# A nanobody against a DUF192 domain

Let's begin with a tryptophan. It is the only one in our target, a DUF192 domain-containing protein from a Latescibacteria bacterium, and it sits on a strand, in a site made of strands, loops and a stretch of helix. Our binder is a nanobody. Every structure we look at is computed, and every change in binding is a prediction rather than a measurement.

Here is the target: MSVHNKTRGTMLAKHLLTLNSNTYSTLRSLNRAGIPKNCALWIAPCRAIYTVGLKKTVDIAFLNRHGRVVSLYRNFPPDCIADSASGAVSAVELPPDALSESDTDVGDTIELDPT

And here is the starting nanobody: QVQLQESGGGLEQPGGSLRLSCATSGVLSSILLIGWYRQAPGKQRELVATFTSVFGAQYADFVEGRFTISRDNAKNTVYLQMNGLRPEDTAVYYCHAETLEPGRYSTRDYWGQGTQVTVSS

Backbone model:
């Protein structure tokens, strides 16, 4: 399953892992290195991302129920909390620079492609 | 709907080895991750090891290289090879899977019944 920016015609990630917030918290507790290149985590439901224990920065996009980016964070630091904007129901966590490399910004529509 | 059945627990001496098995059945294509938790008496359930398509195998720090999670796709079975066993590894070990629910973009957790591992002091 891959992740696309439908608005820009770009790819955000080739490999997607969908998690609930409890499992996401558990994986975070392993204090492992950041997300591999070309991979993404999609956390649903999600109202905030906690970067406690990460070793690298991450890119984060918060999505509404239509898959539209309502807020984002580029190169978000470890050991912090990224809060969602109003209307967010899920988050996509990506390796650093994935948002800029895909030309992704607020208002863009994100699409999952099961390939 | 996924079913998980653990086996391979038992009594061991310190320094010994056990291999836990988790047989999986049901809608296996829906499994996003699978792994092992443990719970000792009076303690919280804690993650031991997990396997995902994105990260591969990941381990809790207390594993210290002693355990290995592996997968036999032909047998639909996930293993936990436990070497260098210590008395503090005494616990009930649970297989866990998280699955994708169709049409909802959400997930569901499944747990086995658990298998007892006892390491004598």
């Amino acid at each position: 399953m891959s992740v696309h920016n439908k608005t820009r015609g770009t790819m955000l990630a080739k490999h997607l892992l969908t998690l609930n917030s409890n499992t996401y918290s558990t994986l975070r507790s392993l204090n492992r290195a950041g997300i591999p290149k070309n991979c993404a985590l999609w956390i649903a439901p999600c109202r905030a991302i906690y970067t406690v224990g990460l070793k690298k920065t991450v890119d984060i996009a918060f999505l509404n129920r239509h898959g539209r980016v309502v807020s984002l964070y580029r190169n978000f630091p470890p050991d912090c909390i990224a809060d969602s904007a109003s209307g967010a129901v899920s988050a996509v966590e990506l390796p650093p620079d994935a948002l800029s490399e895909s030309d992704t910004d607020v208002g863009d529509t994100i699409e999952l492609d099961p390939t | 709907q996924v079913q998980l059945q653990e086996s391979g627990g038992g009594l061991e001496q310190p320094g010994g080895s056990l291999r836990l098995s988790c047989a999986t059945s049901g809608v296996l294509s829906s499994i996003l991750l699978i792994g092992w938790y443990r719970q000792a008496p009076g303690k919280q359930r804690e993650l031991v090891a997990t396997f995902t398509s994105v990260f591969g195998a990941q381990y809790a720090d207390f594993v210290e290289g002693r355990f290995t999670i592996s997968r036999d796709n032909a047998k639909n079975t996930v293993y936990l090879q436990m070497n260098g066993l210590r008395p503090e590894d005494t616990a009930v070990y649970y297989c866990h899977a998280e699955t994708l629910e169709p049409g909802r973009y959400s997930t569901r957790d499944y747990w086995g019944q658990g298998t007892q591992v006892t390491v004598s002091s």

Numbering runs sequentially along each chain and follows no antibody scheme. Each design mutates the running best, which at first is this starting sequence.

## CDR1 and CDR3 along the target's strands

The first design puts glutamine in place of Leu32, in CDR1, and threonine in place of Ser106, in CDR3. The leucine packs on the target's Thr18, while the serine has no steady partner. The predicted binding is tighter, so we keep both mutations. Yet Gln32 only grazes the target's Met1, Leu16, Leu17 and Thr18, and Thr106 just brushes its Ala44. Such light contacts don't explain the gain.

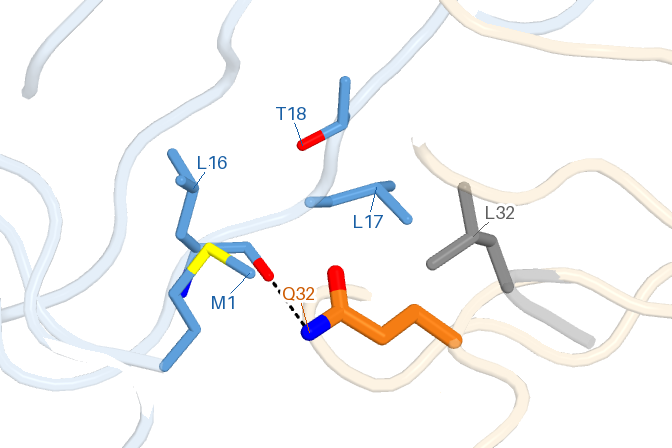
Glutamine in place of Leu32 near the target's Met1, Leu16, Leu17 and Thr18, with the old side chain gray, the new one orange and the target's residues blue. Each close-up shows one of several predicted models, with close polar atoms joined by dashes; the text follows the consensus of the predictions, so the two can differ.

Next is phenylalanine in place of Leu100, a CDR3 residue lying against the target's Met1 and Thr18. Versus the running best, this is predicted to bind better, and we carry it forward. The ring keeps Thr18 and reaches the target's tryptophan, Trp42. A flat aromatic side chain probably covers that surface better than leucine can.

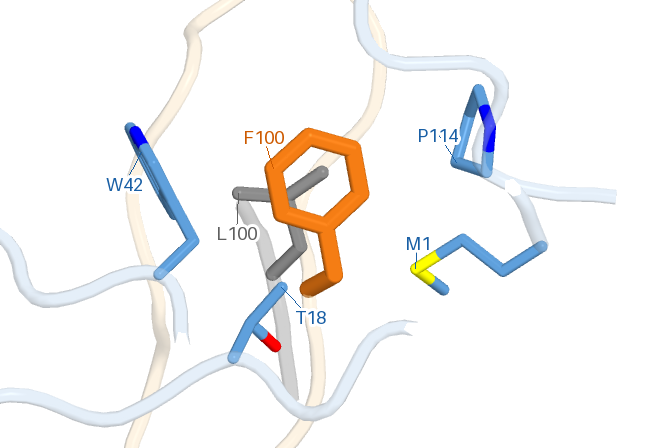
Phenylalanine in place of Leu100, with the target's Met1, Thr18, Trp42 and Pro114.

## The CDR2 patch and the CDR3 loop

Now take phenylalanine in place of Val54, in CDR2, where the valine packs on the target's Leu17, Pro36 and Cys39. Predicted affinity goes down. The ring spreads over the target's His15 to Leu17 and Cys39 to Leu41, but it misses Pro36, and the binder's neighboring Phe55 loses both Pro36 and Leu41. The extra bulk seems to come at that neighbor's expense.

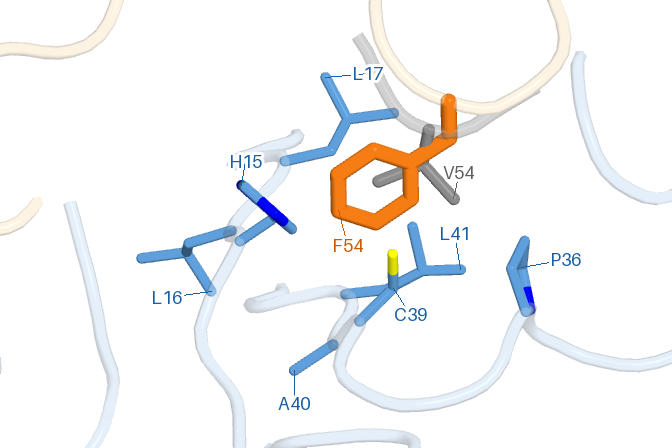
Phenylalanine in place of Val54, among the target's His15, Leu17, Pro36, Cys39 and Leu41.

Within CDR3, we have serine in place of Glu98, threonine in place of Phe100 and phenylalanine in place of Thr107. Glu98 hydrogen-bonds to the target's Asn20 and Thr23, Phe100 packs on its Thr18 and Trp42, and Thr107 on its Thr18 and Leu19. The modelled binder is looser than the running best. Ser98 makes none of the old hydrogen bonds, and Thr100 bonds to Thr18 but leaves Trp42. Phe107 adds the target's Ala44, and the binder's Phe55 picks up Arg28, but these gains apparently fail to cover the losses.

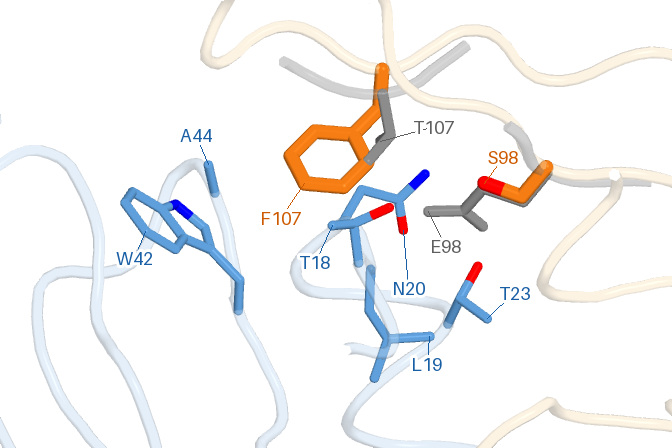
Phenylalanine in place of Thr107 and serine in place of Glu98, with the target's Thr18, Leu19, Asn20, Thr23 and Ala44.

Then come histidine in place of Phe55, aspartate in place of Thr99 and valine in place of Pro102. Phe55 lies on the target's Asn31, Pro36 and Leu41; in CDR3, Thr99 skims Thr18 and Pro102 has no regular contact. Against the running best, this design is expected to bind far worse. It has no reliable placement on the target. A more polar ring may suit that largely greasy patch poorly, but the CDR3 mutations could also be responsible.

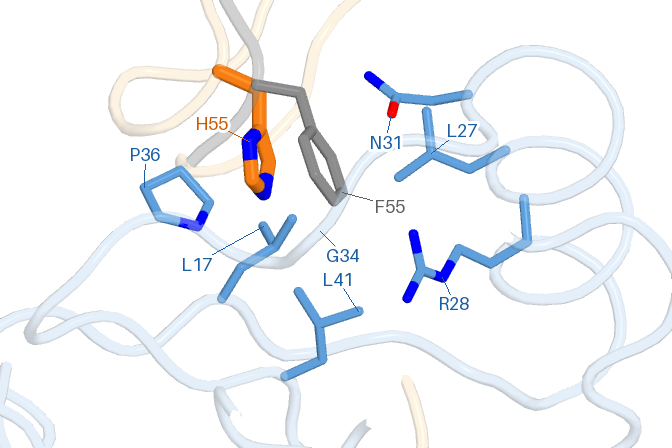
Histidine in place of Phe55, laid onto the earlier pose beside the target's Leu17, Asn31, Pro36 and Leu41.

Consider leucine in place of Phe100, with valine in place of Thr106. The phenylalanine rests on the target's Thr18 and Trp42, and the threonine now grazes Trp42. Computed affinity falls sharply, and the binder's position becomes uncertain. Giving up the ring's earlier gain is a plausible part of this, though we can't separate it from the valine.

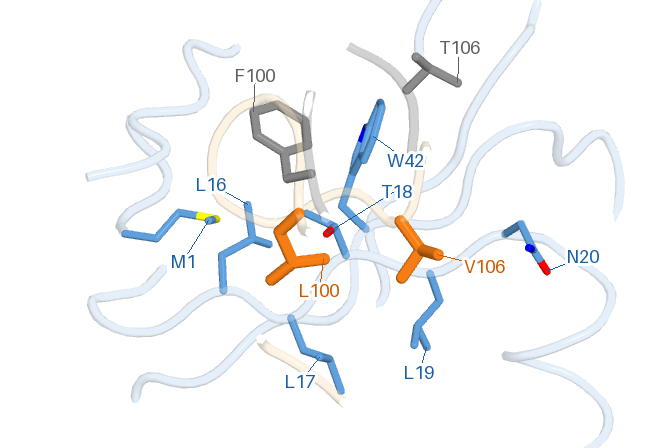
Leucine in place of Phe100 and valine in place of Thr106, laid onto the earlier pose near the target's Thr18, Leu19 and Trp42.

Back in CDR2, we try tryptophan in place of Val54, the valine on the target's Leu17, Pro36 and Cys39. The prediction is a much looser binder. Tryptophan keeps those partners and adds the target's Leu16, Ile35, Ala40 and Leu41, yet the binder's Phe55 again loses Pro36. Both rings tried at position 54 touch more of the target and fare worse, which suggests crowding.

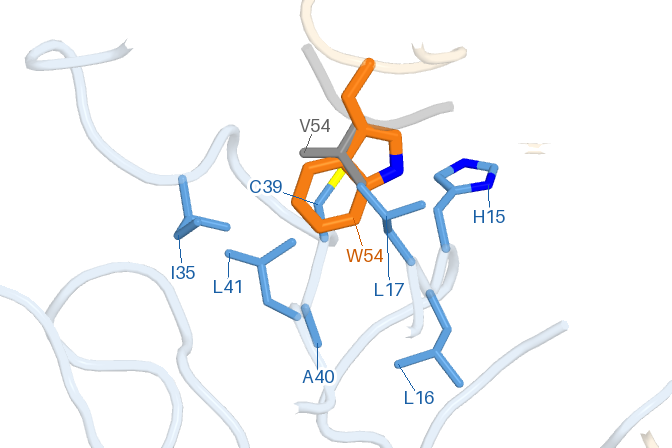
Tryptophan in place of Val54, with the target's Leu16, Leu17, Ile35, Cys39, Ala40 and Leu41.

What about asparagine in place of His96 and aspartate in place of Pro102? Of these CDR3 residues, the histidine only brushes the target's Thr23, and the proline touches nothing consistently. Versus the running best, the pair is predicted to bind far worse, and no dependable pose emerges. The old contacts can't account for that. Perhaps one or both residues help to shape the loop.

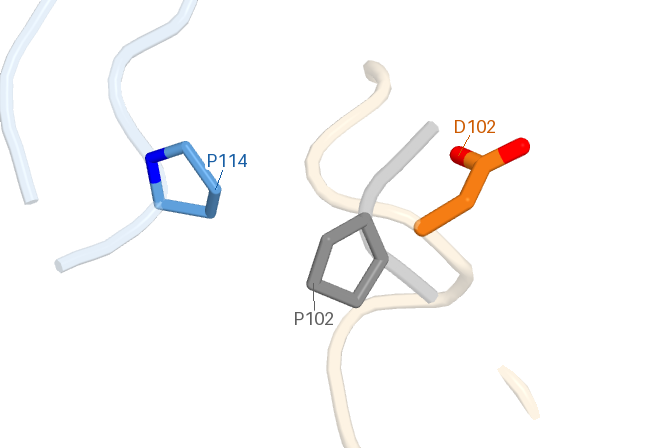
Aspartate in place of Pro102, laid onto the earlier pose near the target's Pro114.

Next comes methionine in place of Tyr59, a CDR2 residue in glancing contact with the target's Leu30. Predicted affinity is about level, and the running best stands. Methionine is just as marginal, so this position probably contributes little. Elsewhere, the binder's Phe55 gains the target's Ile35, and its Glu98 stops packing on Asn20.

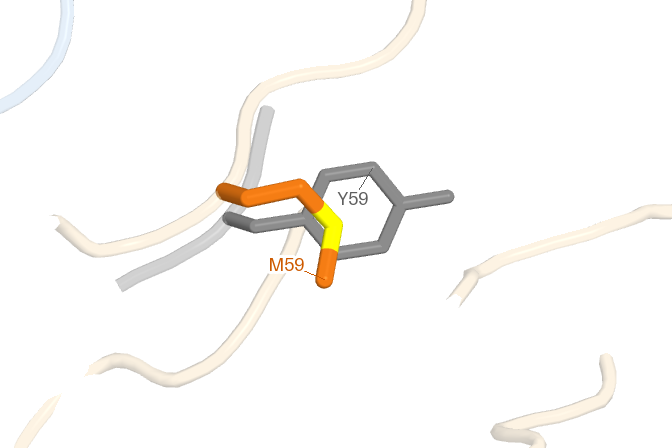
Methionine in place of Tyr59, with no target residue near enough to be drawn.

## Around the target's Leu19, Asn20 and Thr23

Here is isoleucine in place of Thr107, which sits on the target's Thr18 and Leu19. The modelled binder is tighter, and it becomes the running best. Ile107 keeps both partners and extends to Trp42. The binder's Tyr105 also gains a hydrogen bond to the backbone of the target's Leu112, while Glu98 lets go of Leu19. Isoleucine branches as threonine does, but is larger and has no hydroxyl, which probably suits these nonpolar neighbors.

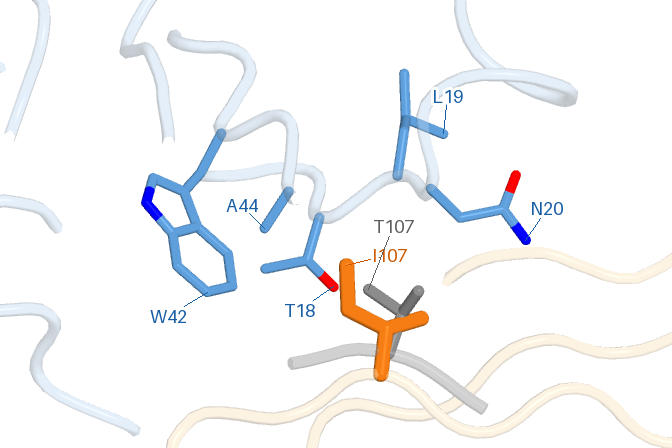
Isoleucine in place of Thr107, with the target's Thr18, Leu19 and Trp42.

We follow with leucine in place of Val54 and asparagine in place of Glu98. The valine touches the target's Leu17, Pro36 and Cys39, and the glutamate hydrogen-bonds to its Asn20 and Thr23. Compared with the running best, this is expected to bind far worse. Leu54 trades Pro36 for His15, and Asn98, perhaps too short, makes only faint contact. The binder's Thr52 gains the target's Leu27, but Tyr105 loses its bond to Leu112. Either mutation could be costly.

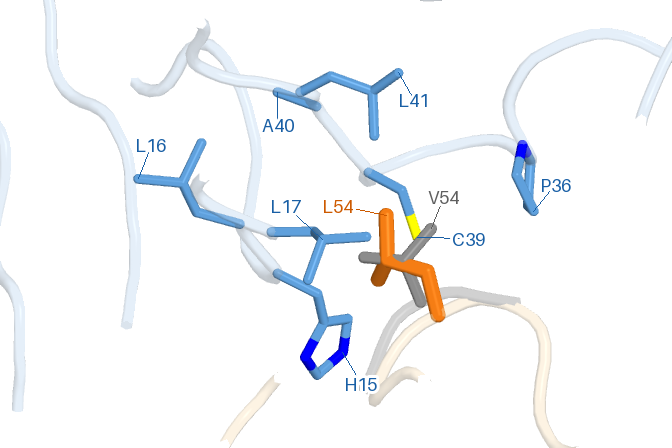
Leucine in place of Val54, with the target's His15, Leu17, Pro36 and Cys39.

Another design pairs proline in place of Leu33 with leucine in place of Val54. Leu33, in CDR1, lightly touches the target's Leu17, Leu19, Thr23 and Leu27, and Val54 is on its usual patch. Computed affinity drops steeply, with no trustworthy pose to inspect. Proline may distort the backbone, and leucine may be too large, but neither is tested alone.

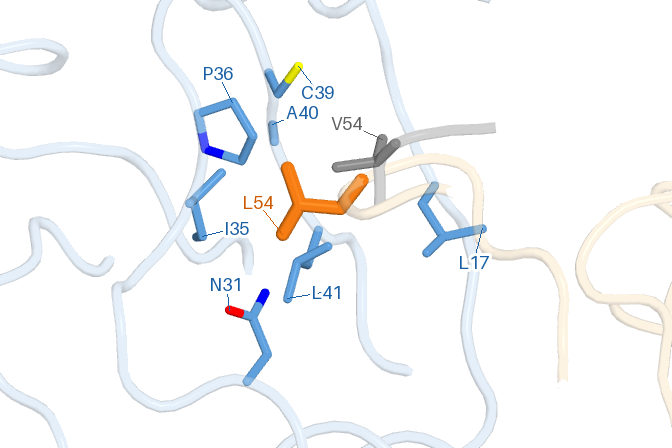
Leucine in place of Val54, laid onto the earlier pose among the target's Leu17, Pro36, Cys39 and Leu41.

Now all three CDRs change, with histidine in place of Gln32, serine in place of Phe55 and leucine in place of Tyr105. By this point Gln32 hydrogen-bonds to the backbone of the target's Leu16. Phe55 covers its Leu17, Asn31, Pro36 and Leu41, and Tyr105 packs on and bonds to its Leu112. The predicted binding is much looser, and the complex can't be placed with confidence. Disturbing several footholds at once may simply be too much.

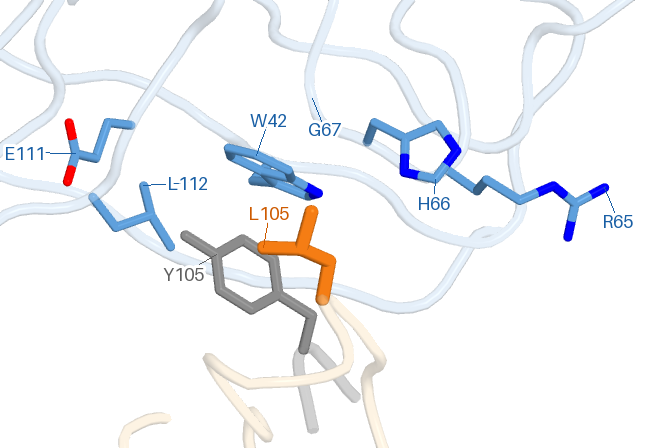
Leucine in place of Tyr105, with the target's Trp42, Glu111 and Leu112.

Take leucine in place of Glu98 and isoleucine in place of Pro102. The glutamate still bonds to the target's Asn20 and Thr23, and the proline now rests on its Pro114. Versus the running best, this is predicted to bind far worse, and the pose is unresolved. Leucine's side chain cannot hydrogen-bond, and isoleucine lacks proline's backbone constraint, so either could be the cause.

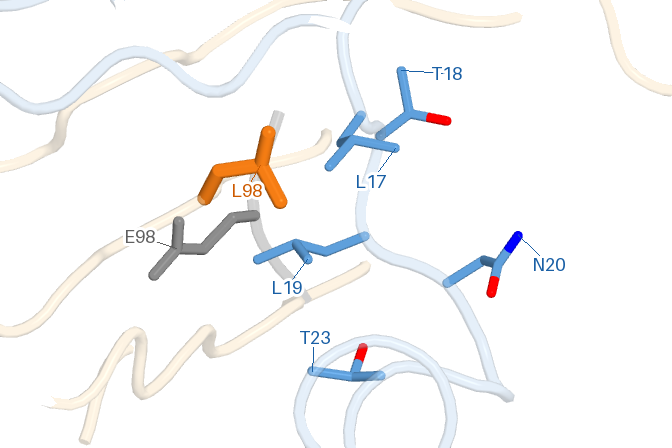
Leucine in place of Glu98, near the target's Leu19, Asn20 and Thr23.

Next we have aspartate in place of Ser30, leucine in place of Gln58 and glutamine in place of Glu98. Ser30, in CDR1, has no steady partner; Gln58, in CDR2, skims the target's Leu27, Leu30 and Asn31; and Glu98 bonds to its Asn20 and Thr23. Predicted affinity goes up, and all three mutations carry forward. Asp30 still has no partner, but Leu58 settles on Leu27 and Asn31, and the binder's Phe55 gains Ile35. Gln98, with glutamate's reach and no charge, keeps the bonds to Thr23 and the Asn20 backbone. Better packing against the helix may help, though no one mutation can take the credit.

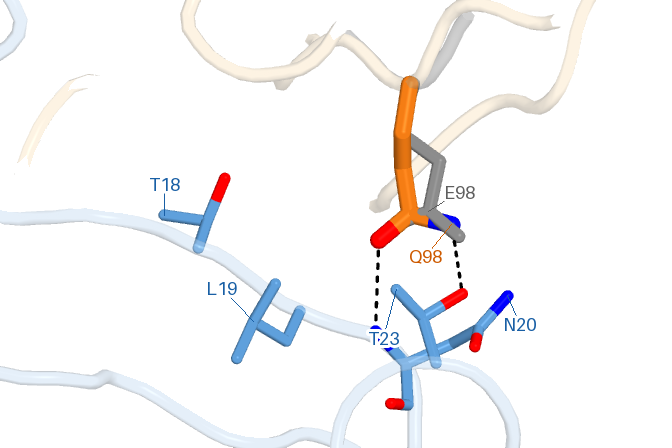
Glutamine in place of Glu98, with the target's Thr18, Leu19, Asn20 and Thr23.

## The binder's aromatic side chains

Now we put leucine in place of Phe100 on its own. The ring here spans the target's Met1, Thr18, Trp42 and Leu112. The modelled binder is much looser than the running best. Leucine finds no lasting contact, and the pose shifts: the binder's Phe55 leaves the target's Pro36, its Pro102 leaves Pro114, and its Ile107 leaves Trp42. This suggests that the ring has come to steady the whole arrangement.

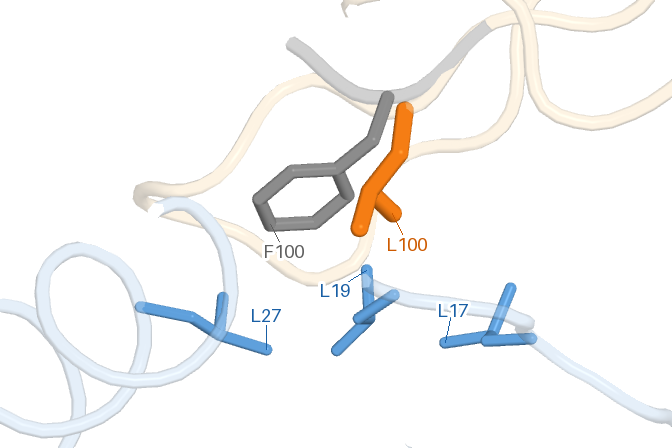
Leucine in place of Phe100, with the old binder laid onto the new pose and the target's Leu17, Leu19 and Leu27 drawn.

Then we try tryptophan in place of Phe100, with histidine in place of Gln32. Phe100 has the partners we just saw, while Gln32 packs on the target's Leu17 and hydrogen-bonds to its Thr18 and Leu16 backbone. Against the running best, this is expected to bind far worse. Trp100 keeps only Thr18 and Leu112, and His32 loses the hydrogen bonds. The pose moves, taking the binder's Pro102 off Pro114 and its Tyr105 off Leu112. The larger ring may not fit, or the lost bonds may matter more.

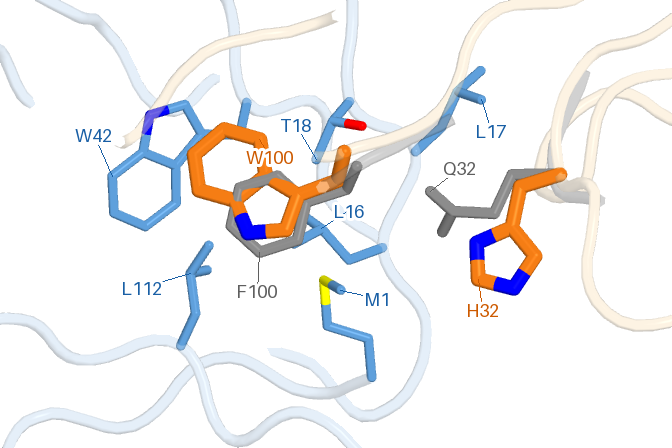
Tryptophan in place of Phe100 and histidine in place of Gln32, with the target's Leu16, Leu17, Thr18, Trp42 and Leu112.

Consider phenylalanine in place of Leu33, methionine in place of Phe55 and alanine in place of Leu58. On the target, Leu33 touches Thr23; Phe55 touches Asn31, Ile35, Pro36 and Leu41; and Leu58 touches Leu27 and Asn31. Computed affinity falls a long way. Phe33 adds Leu19, but Met55 packs only on Leu27, and Ala58 only on Leu30. The binder's Leu47 also gains Leu30, and its Val54 swaps Pro36 for His15. CDR2's weakened hold around the target's Pro36 is a plausible cause.

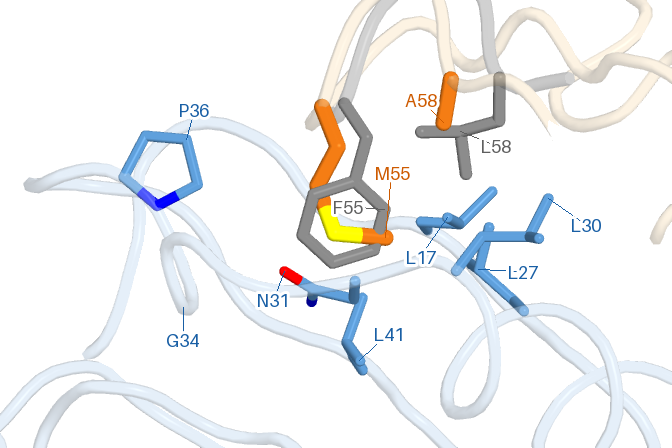
Methionine in place of Phe55 and alanine in place of Leu58, with the target's Leu27, Leu30, Asn31, Pro36 and Leu41.

## The interface as a whole

The best design overall carries Asp30, Gln32, Leu58, Gln98, Phe100, Thr106 and Ile107. Its interface is modelled with confidence, and it is predicted to bind far better than the starting nanobody.

Here is its sequence: QVQLQESGGGLEQPGGSLRLSCATSGVLSDIQLIGWYRQAPGKQRELVATFTSVFGALYADFVEGRFTISRDNAKNTVYLQMNGLRPEDTAVYYCHAQTFEPGRYTIRDYWGQGTQVTVSS

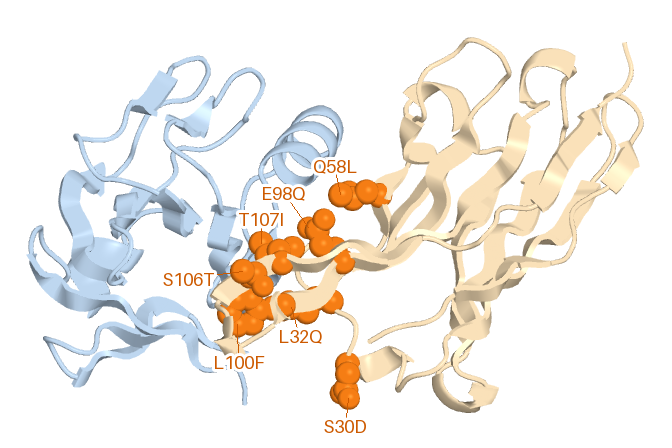
The whole final complex, with the target pale blue, the binder pale orange and the side chains that differ from the start as orange spheres.

So what does this target want? Around its Thr18 and Trp42, the predictions favor nonpolar packing from the binder's Phe100 and Ile107, each supported by a single-mutation comparison. Beside them, Tyr105 packs on Trp42 and bonds to the backbone of Leu112. On the patch formed by the target's Leu17, Pro36, Cys39 and Leu41, they favor a small valine at binder position 54, which appears to leave room for Phe55.

The other preferences rest on combined mutations and are less certain. They point to leucine at binder position 58 against the helix, glutamine at 32 for hydrogen bonds along the strand, and a long polar side chain, glutamine or glutamate, at 98 to reach the target's Asn20 and Thr23.

The predictions argue against rings at binder position 54 and leucine at 100. More tentatively, they discourage short or nonpolar side chains at 98, and any replacement of Phe55 or Pro102. At this site, a side chain that touches more of the target can still lower predicted binding, so watch what happens to its neighbors.